Scientist: The target is an OB domain-containing protein from the DPANN group, possibly just one domain of it: MEEDVGEKQKMIRRAPAVSVRVKDIKENFGRVSFTGTIITKNPEISSIIVDDEAAKILVLINDEASFSALKEGQYVRTFGKVMGTGDEIEIIADFVQDFSKIDRELYKKVFY

The starting nanobody is: EVQLVESGGGLVQAGGSLRLSCVASGILAGPHAMAWYRQPPGNERDWVATITRTVKKYADSVKGRFTVSRDNAKNTLYLQMNSLEPEDTATYYCWDLLQDIWGQGTLVTVSS

This is the structural model for those sequences.
Amino acid sequence: MEEDVGEKQKMIRRAPAVSVRVKDIKENFGRVSFTGTIITKNPEISSIIVDDEAAKILVLINDEASFSALKEGQYVRTFGKVMGTGDEIEIIADFVQDFSKIDRELYKKVFY
Amino acid sequence: EVQLVESGGGLVQAGGSLRLSCVASGILAGPHAMAWYRQPPGNERDWVATITRTVKKYADSVKGRFTVSRDNAKNTLYLQMNSLEPEDTATYYCWDLLQDIWGQGTLVTVSS
Repeated sequence: MEEDVGEKQKMIRRAPAVSVRVKDIKENFGRVSFTGTIITKNPEISSIIVDDEAAKILVLINDEASFSALKEGQYVRTFGKVMGTGDEIEIIADFVQDFSKIDRELYKKVFY
Repeated sequence: EVQLVESGGGLVQAGGSLRLSCVASGILAGPHAMAWYRQPPGNERDWVATITRTVKKYADSVKGRFTVSRDNAKNTLYLQMNSLEPEDTATYYCWDLLQDIWGQGTLVTVSS
């Protein structure tokens, strides 16, 4: 378990996120970042499904304010911890960033 | 392609029990992010329970009486329903969160 516990003036370092395509996410990556479209928002478990046109992944969002601000159809960048193994990979989001104004094709060429 | 087939519905007296099954067929290993919904006659579809790798959560109306589980070796999602009430009468559907596909439903009728 990690130690980000509300210290007032101390910066808590997180492991660097690996920028990846959804289909390439593996359990040993620790923390990842990826972009895609929110195709489903499920309020019952505070989750979204993100689709990067090649694969889909479940993202759990523990912060209710952050979850409430998200919308289906929105293009986002997700940063989070990889949970699970094999074909049961899930992401626990650190945060989700609106990427709707980013040139998606240019971004893909630069980062993939 | 993935198809979901529910079974196990039927007529049961109040206070009784039923176990519903939802079998996933196709090329996928097995459902890991799945939900049960139900549609009472003449009403909208209501959430019942969701199970993922890290989440197991229930609607308040069924908590303590229903249990969701899965058997990955059989690609099967289960809903154990105990202490059934007439208000549980509905067509029950399983839903694959990632694939956004629904089964055809299985009717449960609880008589008083």

With each chain numbered sequentially, not by an antibody scheme, how does it sit?

Colleague: Every structure and outcome here is computed, with nothing measured at the bench. The binder's CDR2 hydrogen-bonds to target Glu90 and rests on Ile45, Leu58 and Leu60. Its framework Trp47 meets target Glu44, while Arg70 and Asn72 engage Glu88. CDR1 and CDR3 contribute through His32 and Leu98.

Scientist: The first candidate changes binder valine 55 to isoleucine. The valine lies against target Ile45 and Leu60. What happens?

Colleague: Predicted binding is about the same, so the start remains the incumbent. Isoleucine keeps Ile45 but loses Leu60, and its extra carbon seems to offer nothing.

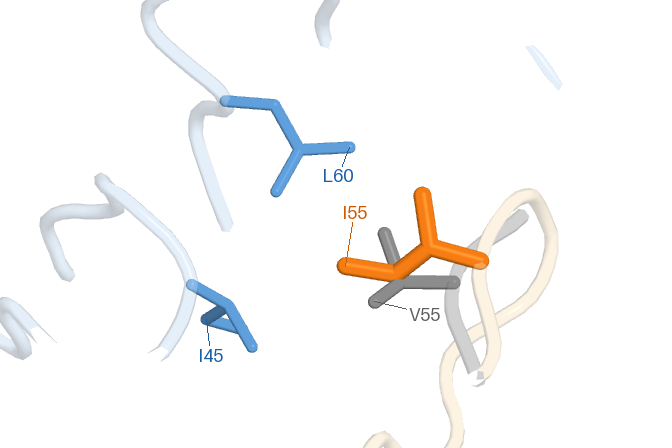
Valine 55 to isoleucine near target Ile45 and Leu60, with the old side chain gray, the new one orange and target residues blue. Each close-up shows one of several predicted models, with close polar atoms joined by dashes; the text counts only contacts that most of the models share.

Scientist: What about glycine 30 to threonine, valine 55 to phenylalanine and leucine 97 to phenylalanine? Besides Val55's packing, Gly30 grazes target Asp87, and Leu97 brushes Asn42, Ile45 and Ile49.

Colleague: That is far inferior by the score, with no reliable placement on the target. The rings may crowd the interface, but no single mutation can be blamed.

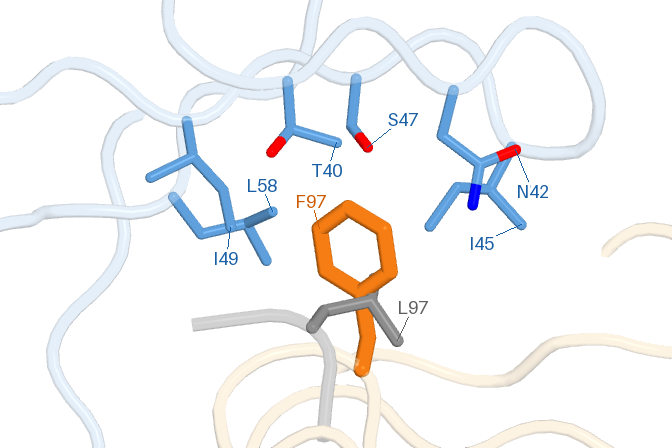
Leucine 97 to phenylalanine near target Asn42, Ile45 and Ile49.

Scientist: Binder Leu98 sits against target Ile49, Lys56 and Leu58. How does leucine 98 to phenylalanine fare?

Colleague: It is predicted to bind more weakly and is dropped. The ring keeps those partners and adds Ile57, so perhaps it reaches further but fits less comfortably.

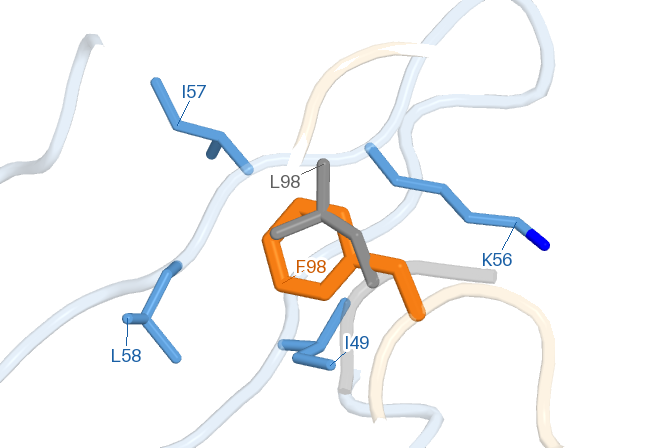
Leucine 98 to phenylalanine among target Ile49, Lys56, Ile57 and Leu58.

Scientist: And leucine 98 to isoleucine, against the same neighbors?

Colleague: This candidate is predicted to bind more tightly and becomes the incumbent. Isoleucine touches them only lightly, so contacts don't explain the gain. A compact side chain branching near the backbone may suit this spot.

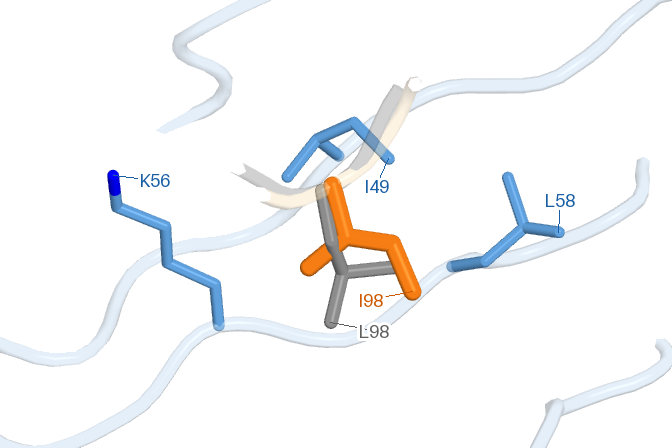
Leucine 98 to isoleucine beside target Ile49, Lys56 and Leu58.

Scientist: Next come histidine 32 to tyrosine, alanine 33 to asparagine and arginine 53 to alanine. His32 leans on target Glu88 and Glu90, and Ala33 skims Leu58. Arg53 contacts Gly84 and Glu90, hydrogen-bonding to the latter through the backbone.

Colleague: The trio is superior by the score and joins Ile98 in the incumbent. Tyr32 covers target Asp87 and Glu88, Asn33 grazes Leu58 and Glu90, and Ala53 meets Glu88 and Glu90, keeping the backbone bond. Binder Thr54 now packs against Glu90, and Ile98 against Ile49 and Ile57. The interface may be settling more snugly, though the credit can't be divided.

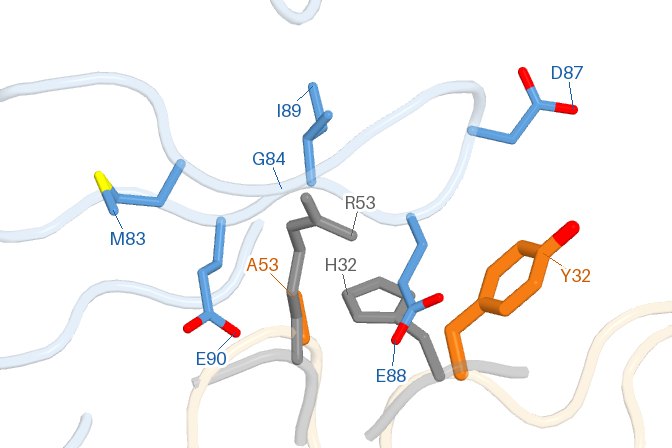
Arginine 53 to alanine and histidine 32 to tyrosine near target Asp87, Glu88 and Glu90.

Scientist: Suppose we change tyrosine 32 to asparagine, threonine 50 to valine and alanine 53 to aspartate. Tyr32 and Ala53 meet those acidic residues, and Thr50 touches target Ile45.

Colleague: Predicted binding is much weaker, and no convincing pose emerges. Aspartate could be repelled by the target's glutamates, though the other mutations may matter too.

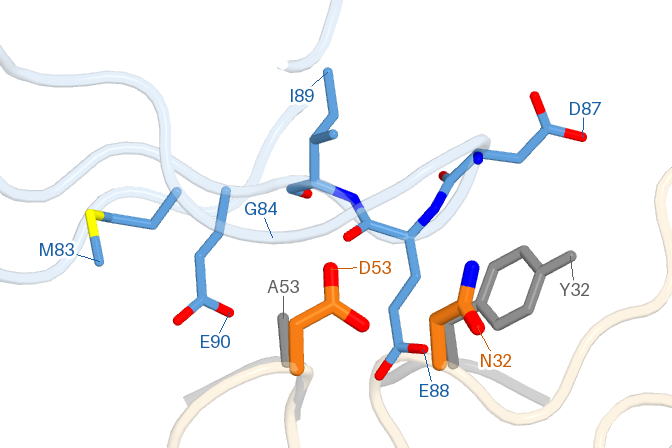
Alanine 53 to aspartate and tyrosine 32 to asparagine, overlaid on the earlier pose near target Asp87, Glu88 and Glu90.

Scientist: How about threonine 52 to leucine, alanine 53 to tyrosine and threonine 54 to glutamine? All three hydrogen-bond to target Glu90, and Thr54 also touches Met83.

Colleague: By the score it is far inferior, and its position is uncertain. Removing both threonine hydroxyls probably deprives Glu90's carboxylate of well-placed donors.

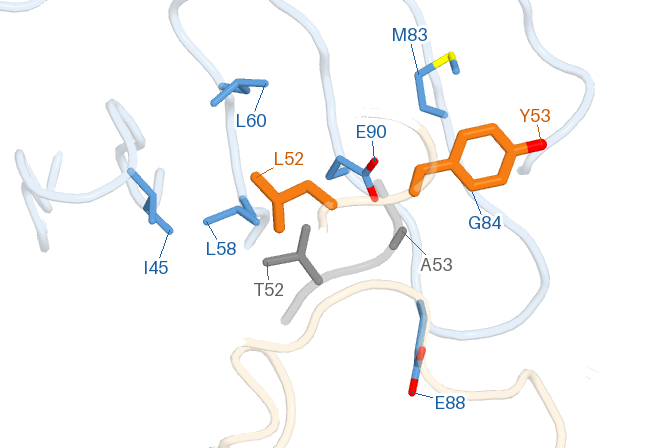
Threonine 52 to leucine and alanine 53 to tyrosine near target Leu58, Glu88 and Glu90.

Scientist: Neither binder Leu28 nor Lys56 holds a lasting target contact. What of leucine 28 to glycine with lysine 56 to arginine?

Colleague: The score is essentially level, so neither is kept. Both positions stay clear of the target, which probably explains it, although binder Ala53 gains a backbone bond to Glu88.

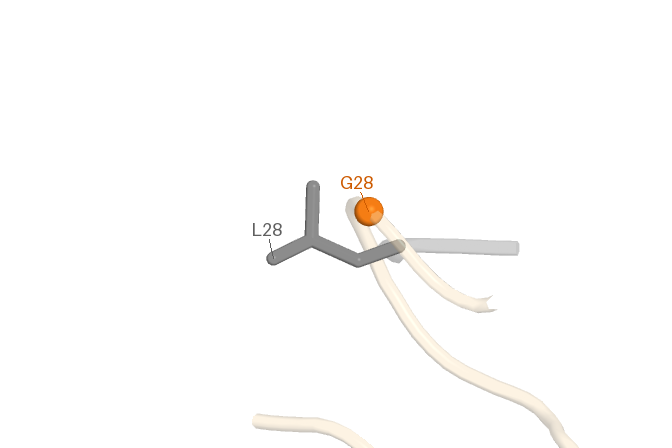
Leucine 28 to glycine, with no target residue close enough to draw.

Scientist: Now take alanine 53 to arginine, threonine 54 to leucine and lysine 56 to isoleucine. The first two grip target Glu90, while Lys56 is free.

Colleague: It is expected to bind far more weakly. Arg53 forms a salt bridge with target Glu88, and Leu54 adds Leu60 and Ile92, but the side-chain bond to Glu90 disappears. Binder Ile98 also loses Ile57. Greasy contact apparently makes a poor substitute for the hydroxyl, though that mutation isn't isolated.

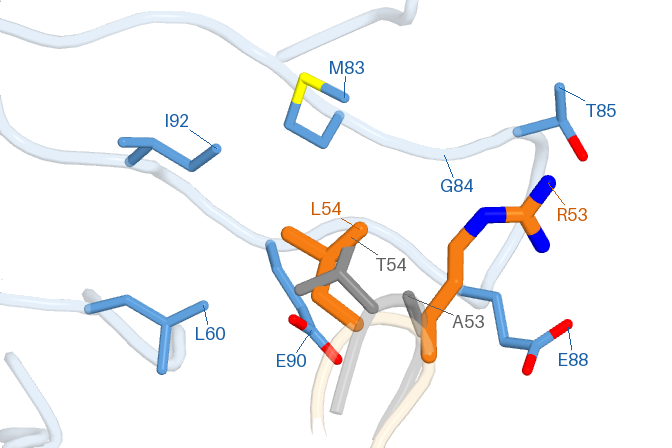
Threonine 54 to leucine and alanine 53 to arginine near target Leu60, Glu88, Glu90 and Ile92.

Scientist: Consider threonine 52 to valine, valine 55 to leucine and leucine 97 to tyrosine. Thr52 bonds to target Glu90, Val55 rests on Ile45 and Leu60, and Leu97 brushes the patch around Ile49.

Colleague: This ends up far inferior by the score, lacking a dependable pose. Valine mimics threonine's shape without its hydroxyl, making the lost Glu90 bond one plausible cause.

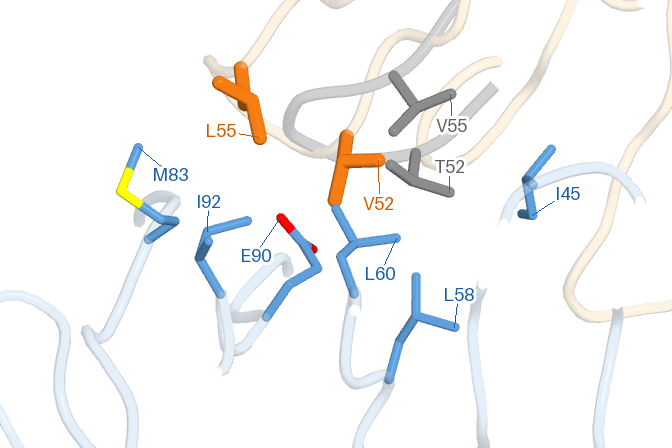
Threonine 52 to valine and valine 55 to leucine near target Ile45, Leu60 and Glu90.

Scientist: And tyrosine 32 to phenylalanine, alanine 53 to proline and lysine 57 to methionine? Tyr32 and Ala53 flank target Glu88, while Lys57 bonds to Glu44's backbone and lies along Ile45.

Colleague: Much weaker binding is predicted, with no settled placement. Proline lacks a backbone NH and methionine lacks lysine's amine, so bonds to both Glu90 and Glu44 may be lost.

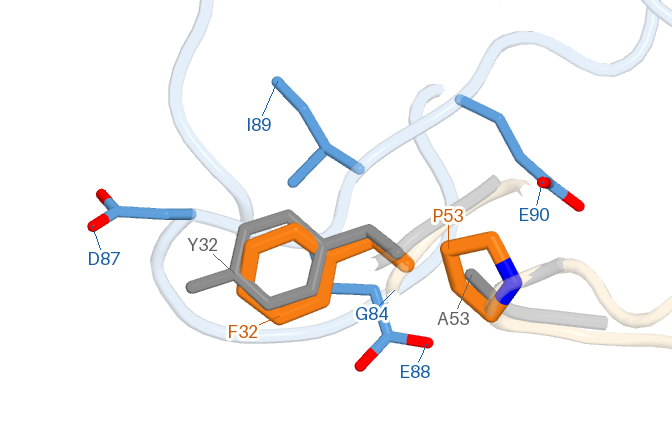
Alanine 53 to proline and tyrosine 32 to phenylalanine, overlaid on the earlier pose near target Asp87, Glu88 and Glu90.

Scientist: What if tyrosine 32 to phenylalanine comes with threonine 50 to serine and lysine 57 to tyrosine? Tyr32 covers target Asp87 and Glu88, and the other two share Ile45.

Colleague: The candidate is far inferior by the score and cannot be placed reliably. Losing threonine's methyl and lysine's amine might loosen the hold on Ile45 and Glu44.

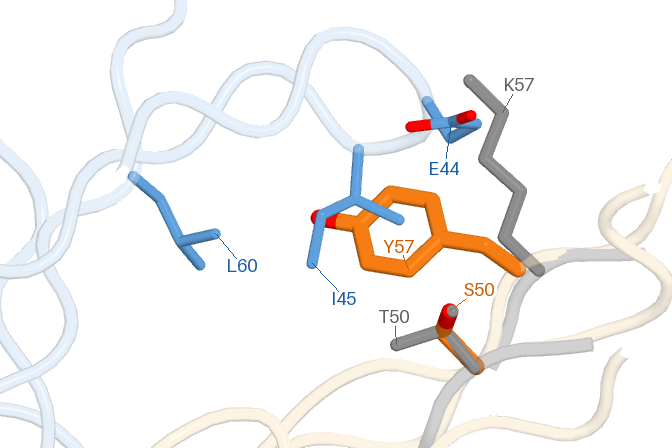
Lysine 57 to tyrosine and threonine 50 to serine near target Glu44 and Ile45.

Scientist: What does lysine 56 to arginine do alone, at that unengaged binder position?

Colleague: Predicted binding hardly moves, and the incumbent stays. Arginine preserves the charge and likewise finds no steady partner.

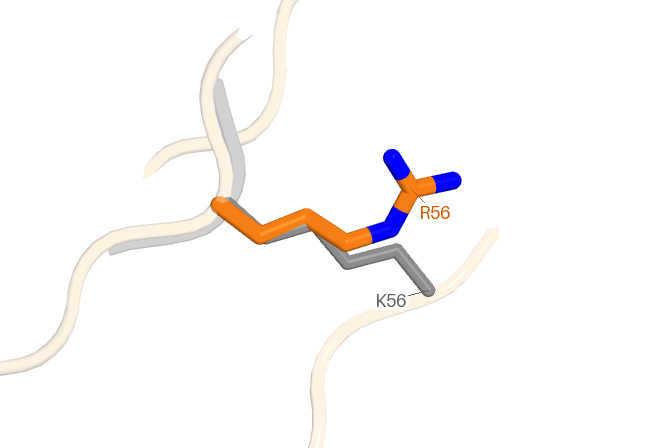
Lysine 56 to arginine, with no target residue within drawing range.

Scientist: Then there is tyrosine 32 to histidine, threonine 54 to isoleucine and lysine 57 to tyrosine. The old residues engage target Asp87 and Glu88, Met83 and Glu90, and Glu44 and Ile45, respectively.

Colleague: That combination is predicted to bind far more weakly. His32 disengages, Ile54 reaches Leu60 and Ile92 but no longer bonds to Glu90, and Tyr57 keeps only Ile45. Binder Val55 loses its packing and Ile98 loses Ile57, suggesting that the polar anchors also seat the hydrophobic residues.

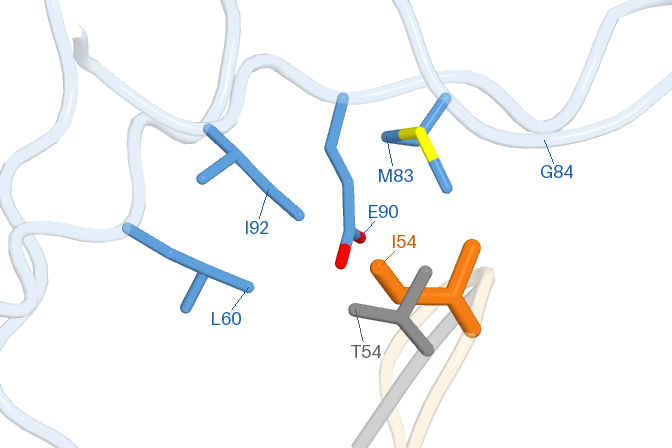
Threonine 54 to isoleucine near target Leu60, Met83, Glu90 and Ile92.

Scientist: From those same contacts, how do tyrosine 32 to phenylalanine, threonine 54 to valine and lysine 57 to tyrosine compare?

Colleague: They fall far below the incumbent by the score. Phe32 retains only Glu88, and the bonds from positions 54 and 57 vanish. Val55 and Ile98 slip as before, although binder Asn72 gains a bond to Glu88. Since valine is about threonine's size, missing hydrogen bonds seem likelier than crowding at 54.

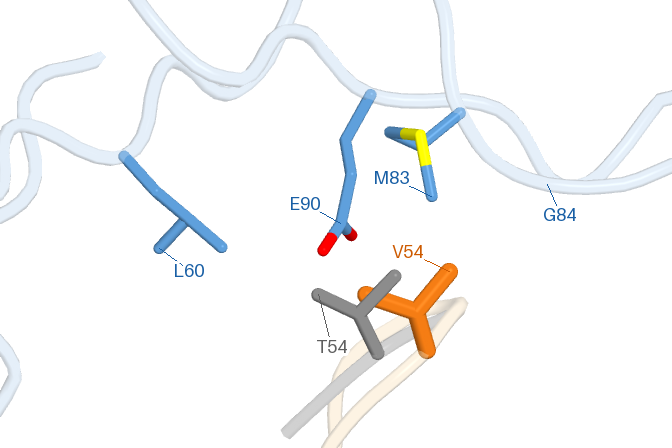
Threonine 54 to valine near target Met83 and Glu90.

Scientist: What about threonine 52 to tyrosine with threonine 54 to arginine, replacing both hydroxyl partners of target Glu90?

Colleague: Binding is predicted to be much weaker, without a trustworthy pose. Both can donate hydrogen bonds, but they are probably too long for the threonines' geometry.

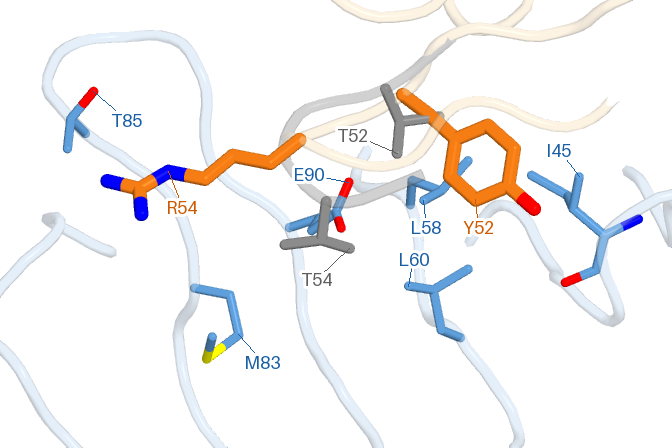
Threonine 52 to tyrosine and threonine 54 to arginine, overlaid on the earlier pose near target Leu58, Met83 and Glu90.

Scientist: In CDR1, neither Gly30 nor Pro31 now keeps a target contact. How do glycine 30 to serine and proline 31 to threonine fare?

Colleague: The pair is superior by the score and enters the incumbent. Neither engages the target, yet binder Asn72 and the backbone of Ala53 gain bonds to Glu88. Altered loop flexibility may help indirectly, though that Ala53 bond also appeared earlier without a benefit.

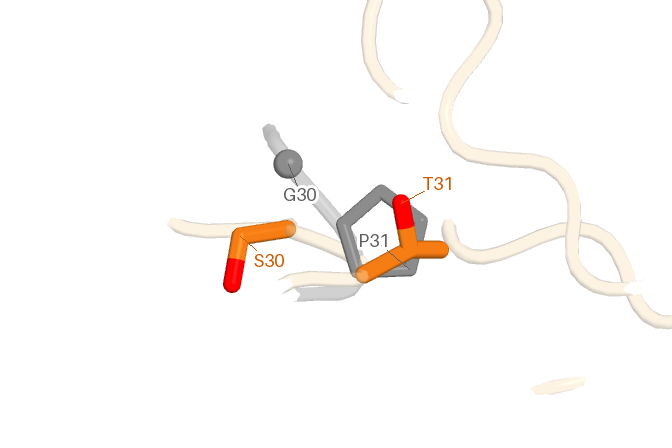
Glycine 30 to serine and proline 31 to threonine, with no target residue near enough to show.

Scientist: And alanine 53 to histidine? The alanine now packs against target Glu88 and Glu90, with backbone bonds to both.

Colleague: Predicted binding is comparable, so alanine stays. Histidine adds target Met83 and Gly84 and keeps the Glu90 bond, but both it and Asn72 lack bonds to Glu88. Gains and losses may cancel.

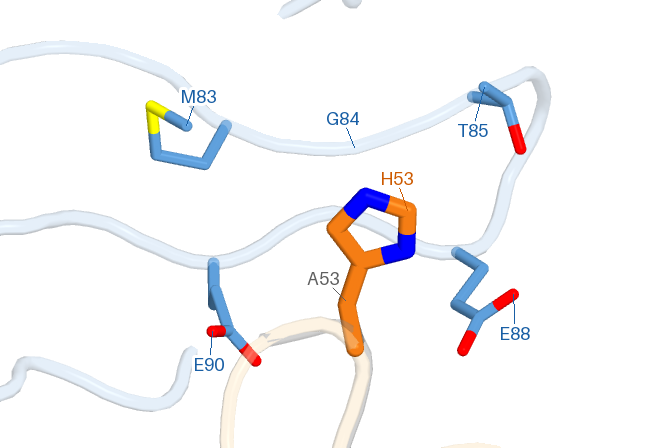
Alanine 53 to histidine near target Met83, Gly84, Glu88 and Glu90.

Scientist: Which design comes out best overall?

Colleague: The one carrying Ser30, Thr31, Tyr32, Asn33, Ala53 and Ile98. It has a confidently modelled interface and is predicted to bind far more tightly than the start: EVQLVESGGGLVQAGGSLRLSCVASGILASTYNMAWYRQPPGNERDWVATITATVKKYADSVKGRFTVSRDNAKNTLYLQMNSLEPEDTATYYCWDLIQDIWGQGTLVTVSS

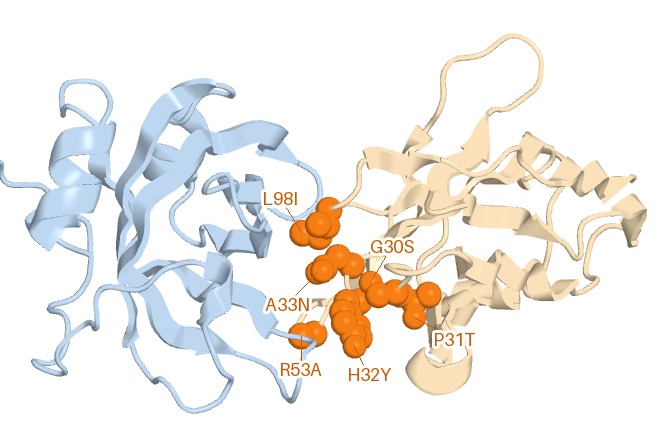
The final complex, with the target pale blue, the binder pale orange and side chains differing from the start as orange spheres.

Scientist: So what does this target want from a binder?

Colleague: The predictions favor short hydroxyl donors, Thr52 and Thr54, around target Glu90, supported by the backbone at 53, where alanine or histidine serves. They favor binder Tyr32, Arg70 and Asn72 around Glu88, and Lys57 bonding to Glu44's backbone, with Trp47 alongside. The target's hydrophobic patches suit modest side chains: Thr50 and Val55 against Ile45, and Ile98 against Ile49 and Leu58.

They disfavor phenylalanine at 98 and, judging only from combined mutations, aspartate or proline at 53 and replacing Thr52, Thr54 or Lys57. Above all, avoid trading those hydrogen bonds for extra hydrophobic contact.